Researcher: A tyrosine stands out near the start of the target chain, on one edge of a largely helical site. The target is a magnesium transporter MgtE intracellular domain-containing protein from Cyanophyceae, and the binder is an antibody Fv.

Target sequence: MSPYEENILTFVYILQTQPELLTAQDRTDVLELLATLPDDVEEISNAIALWYETRPQILDAILNMPIEDLDSLRAAGGRSTPITGAESKEMIENSVTQSRDSKKSDSSSSSTKKE

Starting design: VH: DVQLQESGPSLVKPSQTLSLTCSVTGDSITRFHESWIRKFPGNRLEYMGYVWADGSSSYNPSLKSRISITRDTSKNQYYLDLNSVTTEDTATYYCANPLTDYWGQGTLVTVSA VL: DIVLTQSPATLSVTPGNSVSLSCRASQSLYYGRHWYQQKSHESPRLLIKFISLLFSGIPSRFSGSGSGTDFTLSINSVETEDFGMYFCQQSRRYHPTFGGGTKLEIK

Structure prediction before any mutation:
Amino acid sequence: MSPYEENILTFVYILQTQPELLTAQDRTDVLELLATLPDDVEEISNAIALWYETRPQILDAILNMPIEDLDSLRAAGGRSTPITGAESKEMIENSVTQSRDSKKSDSSSSSTKKE
Amino acid sequence: DVQLQESGPSLVKPSQTLSLTCSVTGDSITRFHESWIRKFPGNRLEYMGYVWADGSSSYNPSLKSRISITRDTSKNQYYLDLNSVTTEDTATYYCANPLTDYWGQGTLVTVSA
Amino acid sequence: DIVLTQSPATLSVTPGNSVSLSCRASQSLYYGRHWYQQKSHESPRLLIKFISLLFSGIPSRFSGSGSGTDFTLSINSVETEDFGMYFCQQSRRYHPTFGGGTKLEIK
Repeated sequence: MSPYEENILTFVYILQTQPELLTAQDRTDVLELLATLPDDVEEISNAIALWYETRPQILDAILNMPIEDLDSLRAAGGRSTPITGAESKEMIENSVTQSRDSKKSDSSSSSTKKE
Repeated sequence: DVQLQESGPSLVKPSQTLSLTCSVTGDSITRFHESWIRKFPGNRLEYMGYVWADGSSSYNPSLKSRISITRDTSKNQYYLDLNSVTTEDTATYYCANPLTDYWGQGTLVTVSA
Repeated sequence: DIVLTQSPATLSVTPGNSVSLSCRASQSLYYGRHWYQQKSHESPRLLIKFISLLFSGIPSRFSGSGSGTDFTLSINSVETEDFGMYFCQQSRRYHPTFGGGTKLEIK
């Protein structure tokens, strides 16, 4: 799994497990950012990093992610086809639009947790 | 424009506590996280620890038993306390947010009998 | 802790030539790989963050790359203001650690 893939998966994980770190404006900003990006994993990864590094609580969550949780993300990515730029955007978009309190039946994302 | 400046003593005796202040101007530290980094003689750099955006701290495990990093949001300052210093703690101390390229000027602290 | 080994320890170069500085980790690294420059009597300066992202105001003759356990800072056509110390850093996994530095000096 490339470092760019790992960064995207980590961001998705934080969005899913700690949605309270994002304001409504943050959610809108992320969606608008994604709409400006090409379907390229490296460009998407770099753009989301530039976006979250100015948001200290989100950056802190990214930097503090336990190695065991990241190894789980890595195992899923390392056993499957690398994510595409389009899949990366879809994963982020789905995570941003979902409530952490929602009782959605978790079936719609390309994430291994959501398949 | 964010500026950081370290202050504190330049000479500390062995077994004492080294105490430094980082003064921040240009932004509120409630929107900022900060680290303490030191440079030893011989150009080795070491991360000492962080103060996170929520005010909690994380420390280099090698220092955890003797380090404290705190902040005072009303004064817009961060503080480093390093207990029980030895001559091995002689270094230039920086307060910094390295990923946004904000560094203090650095302050040399010599630990000597 | 992840140990970062920088090589060479000292690199002598004639201005106008290109160089590459190497950083090797004791374990596989992730996205948080950064490069800093430090000149005598100055604070460190961020050059590159996240492997290849050039920080604002840094000349385009600097570039970064990396994979696996290795990452590299390249300077195309070294200028006289580039001489000084260069440090690599990892920050995403484990406690952040720095490499031992590479001194870039005039040949």

Modeller: That is target Y4. I mark binder residues HC or LC, for heavy and light chain, numbered sequentially along each; unmarked residues are the target's. Every structure and binding effect here is a model's plausible estimate, and nothing is measured.

Researcher: What does LC Y30Q do?

Modeller: Predicted affinity is far lower. The CDR-L1 tyrosine lies against E6, L70 and R74 and hydrogen-bonds to R74. The mutant has no reliable pose, so its contacts cannot explain the drop.

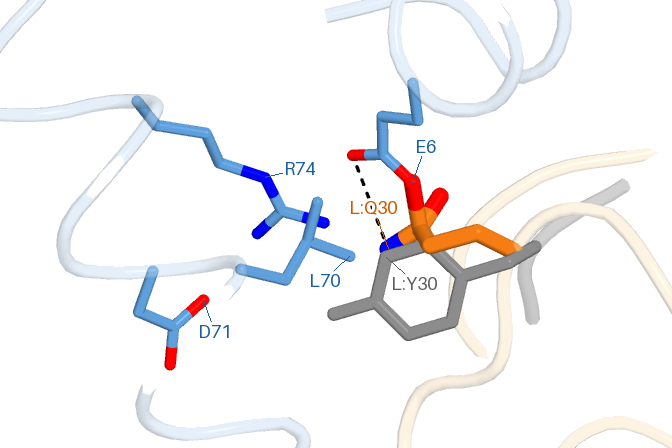
LC Y30Q near E6, L70, D71 and R74, with the old side chain gray, the new one orange and target residues blue. Only one of the repeated predictions is pictured each time, with dashes for its possible hydrogen bonds; the text follows the consensus of the predictions, so the two can differ.

Researcher: And HC H33N with LC Y31H?

Modeller: Computed binding goes down sharply. Originally, HC H33 in CDR-H1 rests on L59, while LC Y31 in CDR-L1 covers P3, Y4, N7 and A49 and hydrogen-bonds to N46 and the S45 backbone. Shorter replacements may not reach these partners, but the pose is uncertain and neither change is isolated.

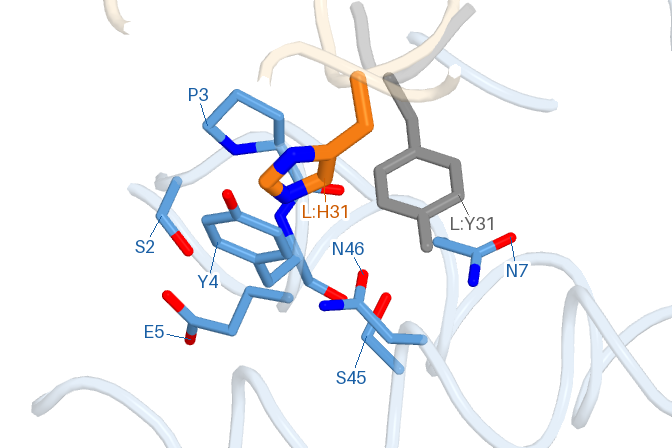
LC Y31H overlaid on the earlier pose, near P3, Y4, N7, S45 and N46.

Researcher: How about LC R33G with LC S52I?

Modeller: This mutant ranks far worse. The arginine only grazes P3, while the CDR-L2 serine hydrogen-bonds to Y4. Isoleucine lacks that hydroxyl and glycine may loosen CDR-L1, though without a dependable pose both are guesses.

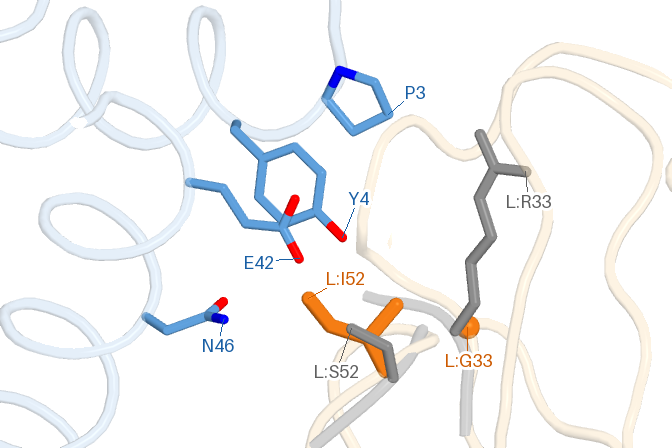
LC S52I and LC R33G overlaid on the earlier pose, near P3, Y4, E42 and N46.

Researcher: What about HC W52L with LC R93I?

Modeller: The pair is predicted to impair binding. The CDR-H2 tryptophan lies across D60, L63 and N64, and the CDR-L3 arginine against L70. Both become aliphatic, and the mutant cannot be placed reliably enough to say which matters.

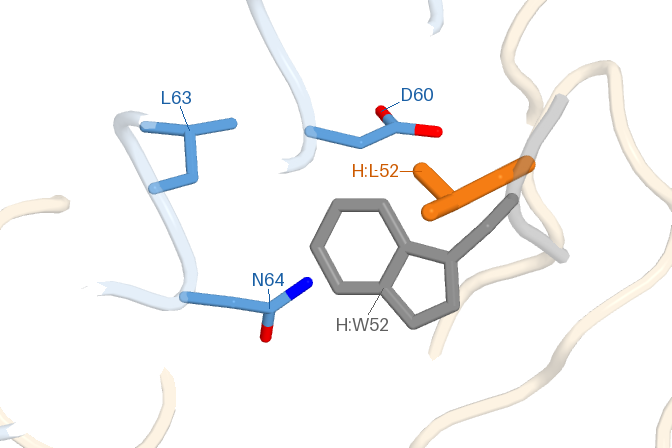
HC W52L overlaid on the earlier pose, near D60, L63 and N64.

Researcher: And LC L53I with LC Y94N?

Modeller: Predicted affinity is far higher, making this the running best. In CDR-L2, isoleucine sits against N46 and L50 just as leucine does. In CDR-L3, asparagine gives up the tyrosine's contact with I67 and finds no lasting partner, and LC R92 loses its hydrogen bond to T10. These contacts do not explain the gain or show which change supplies it.

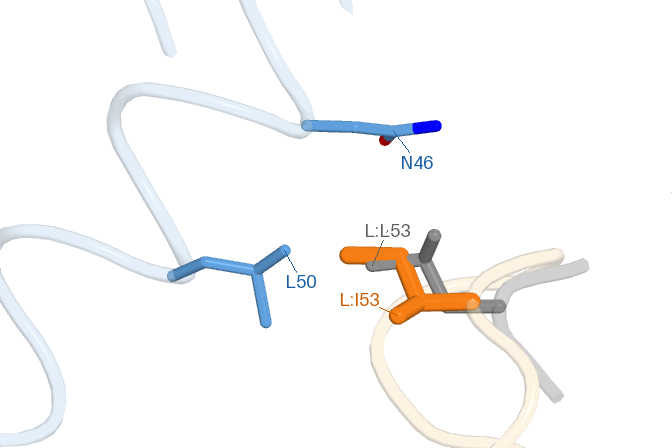
LC L53I beside N46 and L50.

Researcher: On that design, what does LC Y31I do?

Modeller: It ranks worse. Isoleucine still meets Y4 and N7 but loses A49 and the hydrogen bonds to S45 and N46, suggesting that tyrosine's reach and hydroxyl matter. Elsewhere, HC H33 leaves L59, HC W52 leaves L63, and LC S52 loses a hydrogen bond to E42.

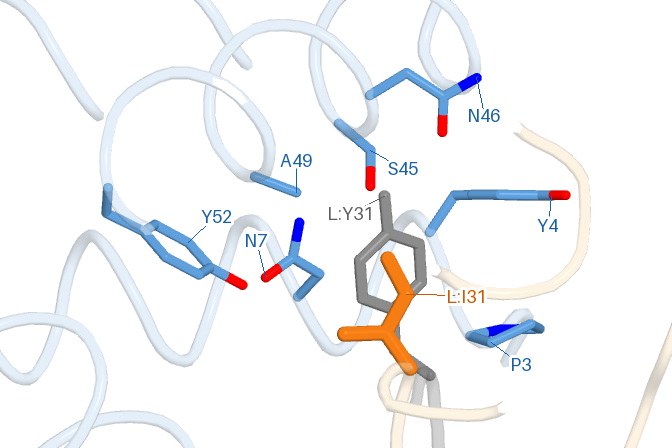
LC Y31I among Y4, N7, S45, N46 and A49.

Researcher: What about HC W52N with LC Y30A?

Modeller: Computed binding goes up, and both changes join the running best. Asparagine keeps the D60 contact, gives up L63 and hydrogen-bonds to N64, so a small amide may suit this polar spot. LC Y30, by now resting only on L70, becomes an alanine that brushes E6 and R74. LC Y31 also loses its bond to S45. The credit cannot be divided, but the LC Y30 ring is evidently dispensable here, despite the glutamine result in the starting design.

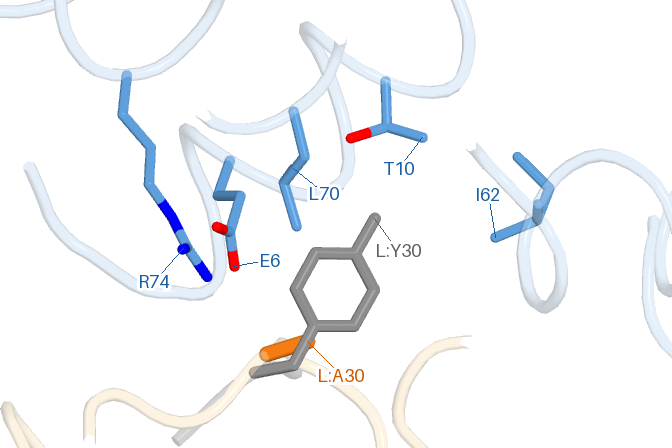
LC Y30A near E6, L70 and R74.

Researcher: And LC I51Y?

Modeller: Predicted affinity is lower. Either side chain at this CDR-L2 position rests on P3 and Y4, and LC F50 even gains contacts with Y52 and E53. The contacts leave the loss unexplained.

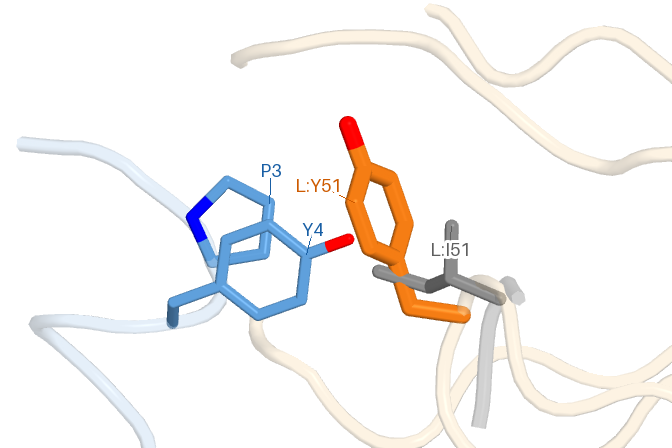
LC I51Y beside P3 and Y4.

Researcher: What does HC A53P do?

Modeller: It is predicted to impair binding severely. The CDR-H2 alanine touches P56 and hydrogen-bonds to D60 through its backbone. Proline keeps P56 but has no backbone NH to donate, which probably explains the loss. The bond from HC N52 to N64 goes too.

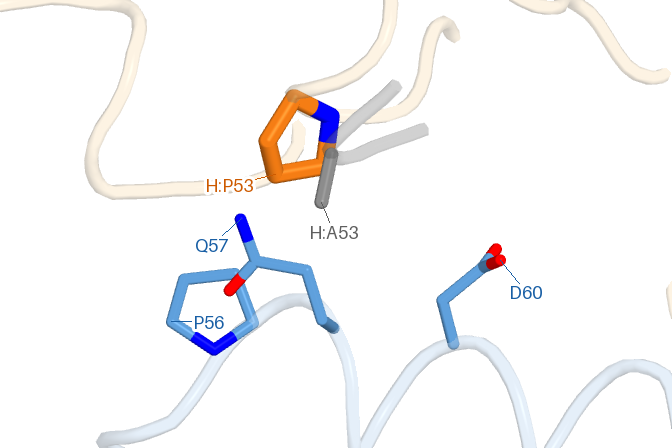
HC A53P near P56, Q57 and D60.

Researcher: How about HC H33I with HC A53T?

Modeller: The mutant ranks far worse. In the running best, both positions hydrogen-bond to D60; both replacements simply lie against P56. HC N52 also loses its bond to N64. New hydrogen bonds from HC Y50 to D60 and the LC N94 backbone to N64, plus LC F50 meeting E53, apparently do not compensate.

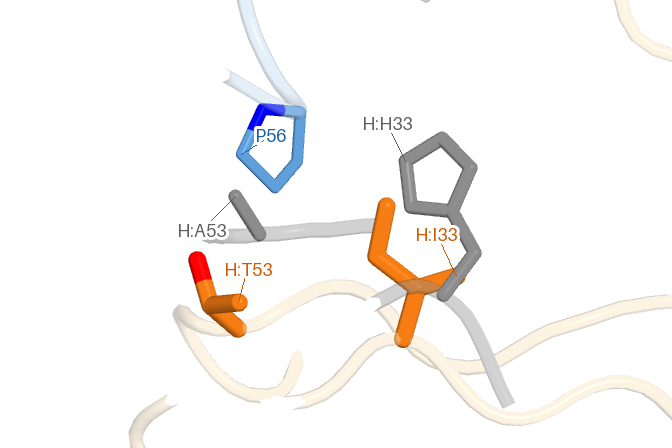
HC A53T and HC H33I near P56, with the old binder overlaid on the new pose.

Researcher: And HC H33I with HC T100L?

Modeller: Computed binding goes down. Isoleucine again trades the D60 bond for contact with P56, while the CDR-H3 leucine only skims E53, where threonine has no stable contact. HC A53 and HC N52 lose their hydrogen bonds, and LC I51 leaves Y4. A disrupted network around D60 is a plausible cause.

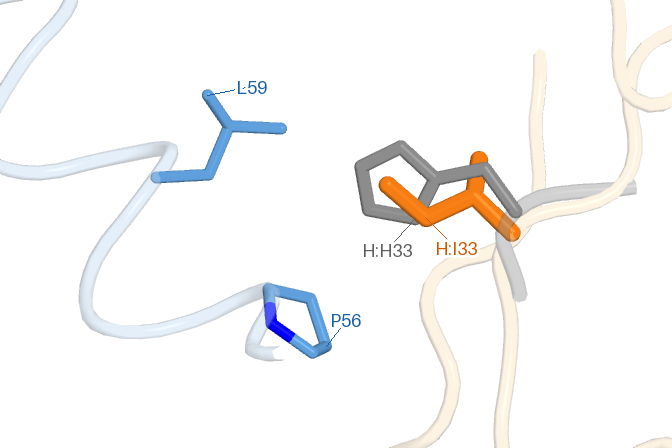
HC H33I near P56 and L59, with the old binder overlaid on the new pose.

Researcher: What about HC S58Y with LC Y31I?

Modeller: Predicted affinity is much lower. The CDR-H2 serine lightly touches N64, and tyrosine there finds no lasting partner. LC I31 again keeps Y4 and N7 but forfeits A49 and the N46 bond. That change is unfavorable alone in an earlier design, so it probably contributes.

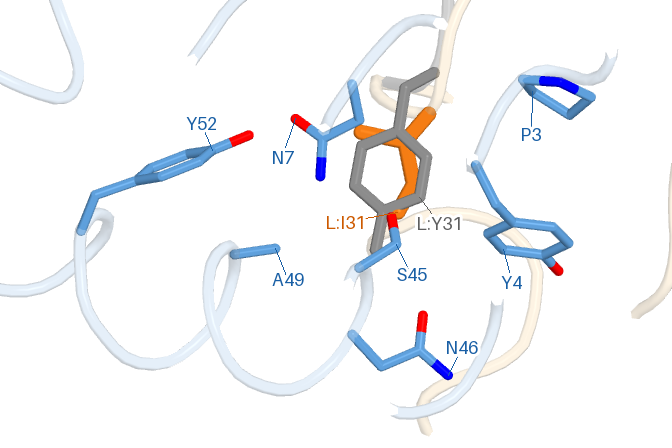
LC Y31I among Y4, N7, N46 and A49.

Researcher: And HC P98L with LC Y31I?

Modeller: This pair ranks worse. Neither proline nor leucine at that CDR-H3 position holds a target contact. LC I31 reaches P3, Y4 and N7 but again misses A49 and N46, the likelier cost. Meanwhile LC F50 gains E53 and LC I51 loses Y4.

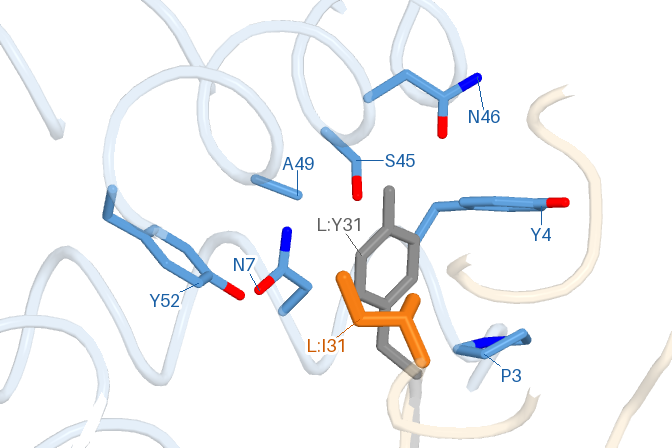
LC Y31I near P3, Y4, N7, N46 and A49.

Researcher: What does LC G32S do?

Modeller: It is predicted to improve binding and becomes the running best. Glycine has no stable contact, and serine only brushes L63. However, LC R92 gains contact with I67 and a salt bridge to D71, and LC F50 meets E53, although LC I51 leaves Y4. Serine may act indirectly, steadying CDR-L1 and its neighbors.

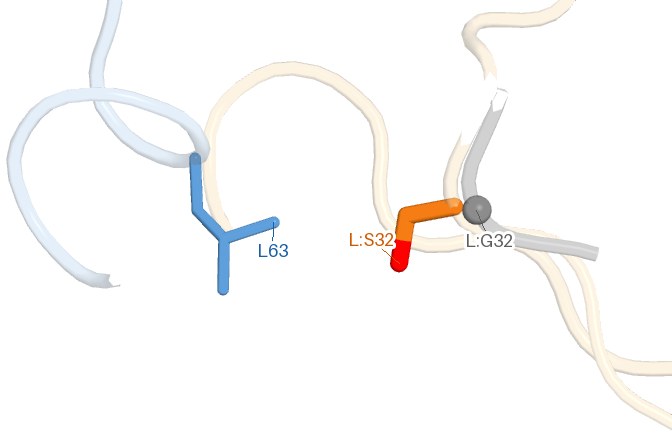
LC G32S beside L63.

Researcher: How about HC L99P?

Modeller: Computed binding goes down. The CDR-H3 leucine grazes E53 and L59, and proline grazes only E53. The LC L29 backbone also loses a hydrogen bond to R74, so proline may reshape the loop and shift the fit.

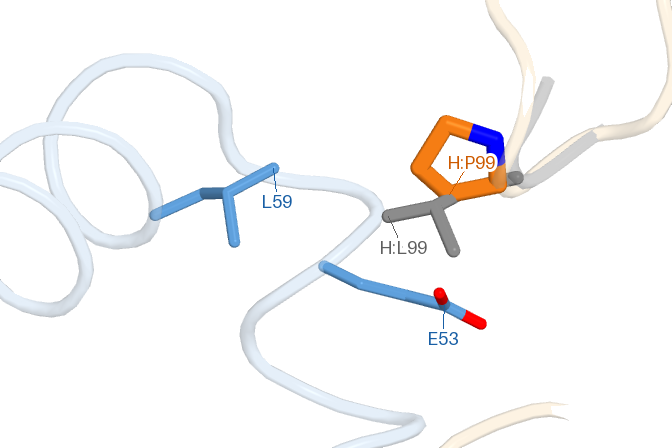
HC L99P near E53 and L59.

Researcher: And HC H33I with HC P98L?

Modeller: Predicted affinity is lower. Histidine now lies against L59 and D60 and hydrogen-bonds to D60, which isoleucine scarcely reaches. HC position 98 stays out of contact. The backbone bonds from HC A53 to D60 and LC L29 to R74 vanish, as does the LC R92 salt bridge. D60 again seems to need polar partners, though the histidine is never changed alone.

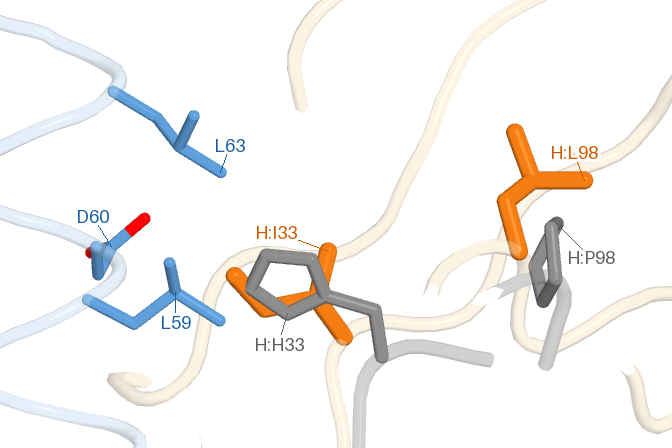
HC H33I and HC P98L, with L59, D60 and L63.

Researcher: What about HC I29V?

Modeller: It ranks about the same, so the running best stands. Neither side chain at this CDR-H1 position has a lasting target contact, consistent with one methylene making little difference.

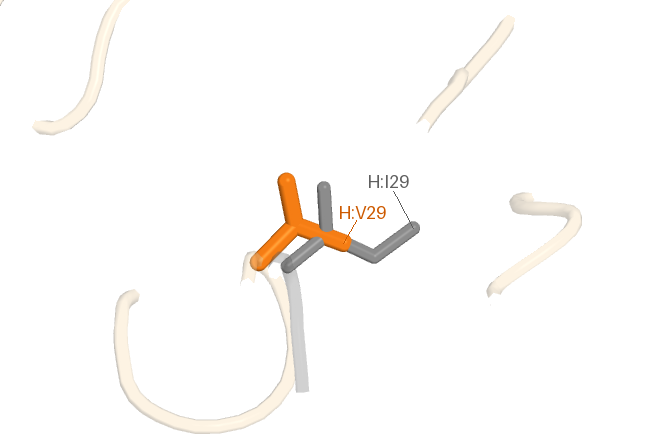
HC I29V, with no target residue close enough to draw.

Researcher: Which design is best overall?

Modeller: The one combining HC W52N with LC Y30A, G32S, L53I and Y94N. Its predicted affinity is far higher than the start's, and its interface is confidently modelled.

Final design: VH: DVQLQESGPSLVKPSQTLSLTCSVTGDSITRFHESWIRKFPGNRLEYMGYVNADGSSSYNPSLKSRISITRDTSKNQYYLDLNSVTTEDTATYYCANPLTDYWGQGTLVTVSA VL: DIVLTQSPATLSVTPGNSVSLSCRASQSLAYSRHWYQQKSHESPRLLIKFISILFSGIPSRFSGSGSGTDFTLSINSVETEDFGMYFCQQSRRNHPTFGGGTKLEIK

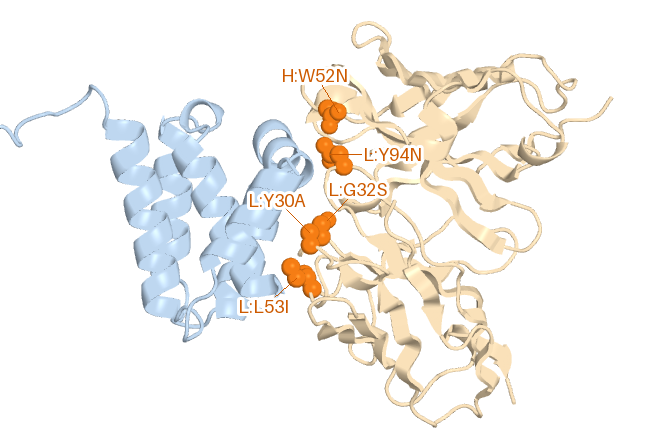
The whole final complex, with the target pale blue, the binder pale orange and side chains differing from the start as orange spheres.

Researcher: So what does this target want from a binder?

Modeller: The predictions favor two anchors. Around Y4, N7, N46 and A49, they favor a tyrosine at LC 31 that both packs and hydrogen-bonds, supported by the LC S52 hydroxyl, which bonds to Y4, E42 and N46. At D60, they favor hydrogen-bond donors: histidine at HC 33 and the backbone of alanine at HC 53, with a small amide nearby at HC 52.

Around these, the best design sets hydrophobic LC F50, I51 and I53 against A49, P3 and L50, respectively. Framework residue LC K49 pairs with E53 and LC R92 with D71, although that arginine also sits near the like-charged R74. The LC R93 and N94 backbones hydrogen-bond to L63, and LC N94 also bonds to N64. Serine is favored over glycine at LC 32.

The predictions disfavor isoleucine at LC 31, glutamine at LC 30 in the starting design, tyrosine at LC 51, proline at HC 53 or HC 99, and combinations that strip D60 of its usual hydrogen bonds.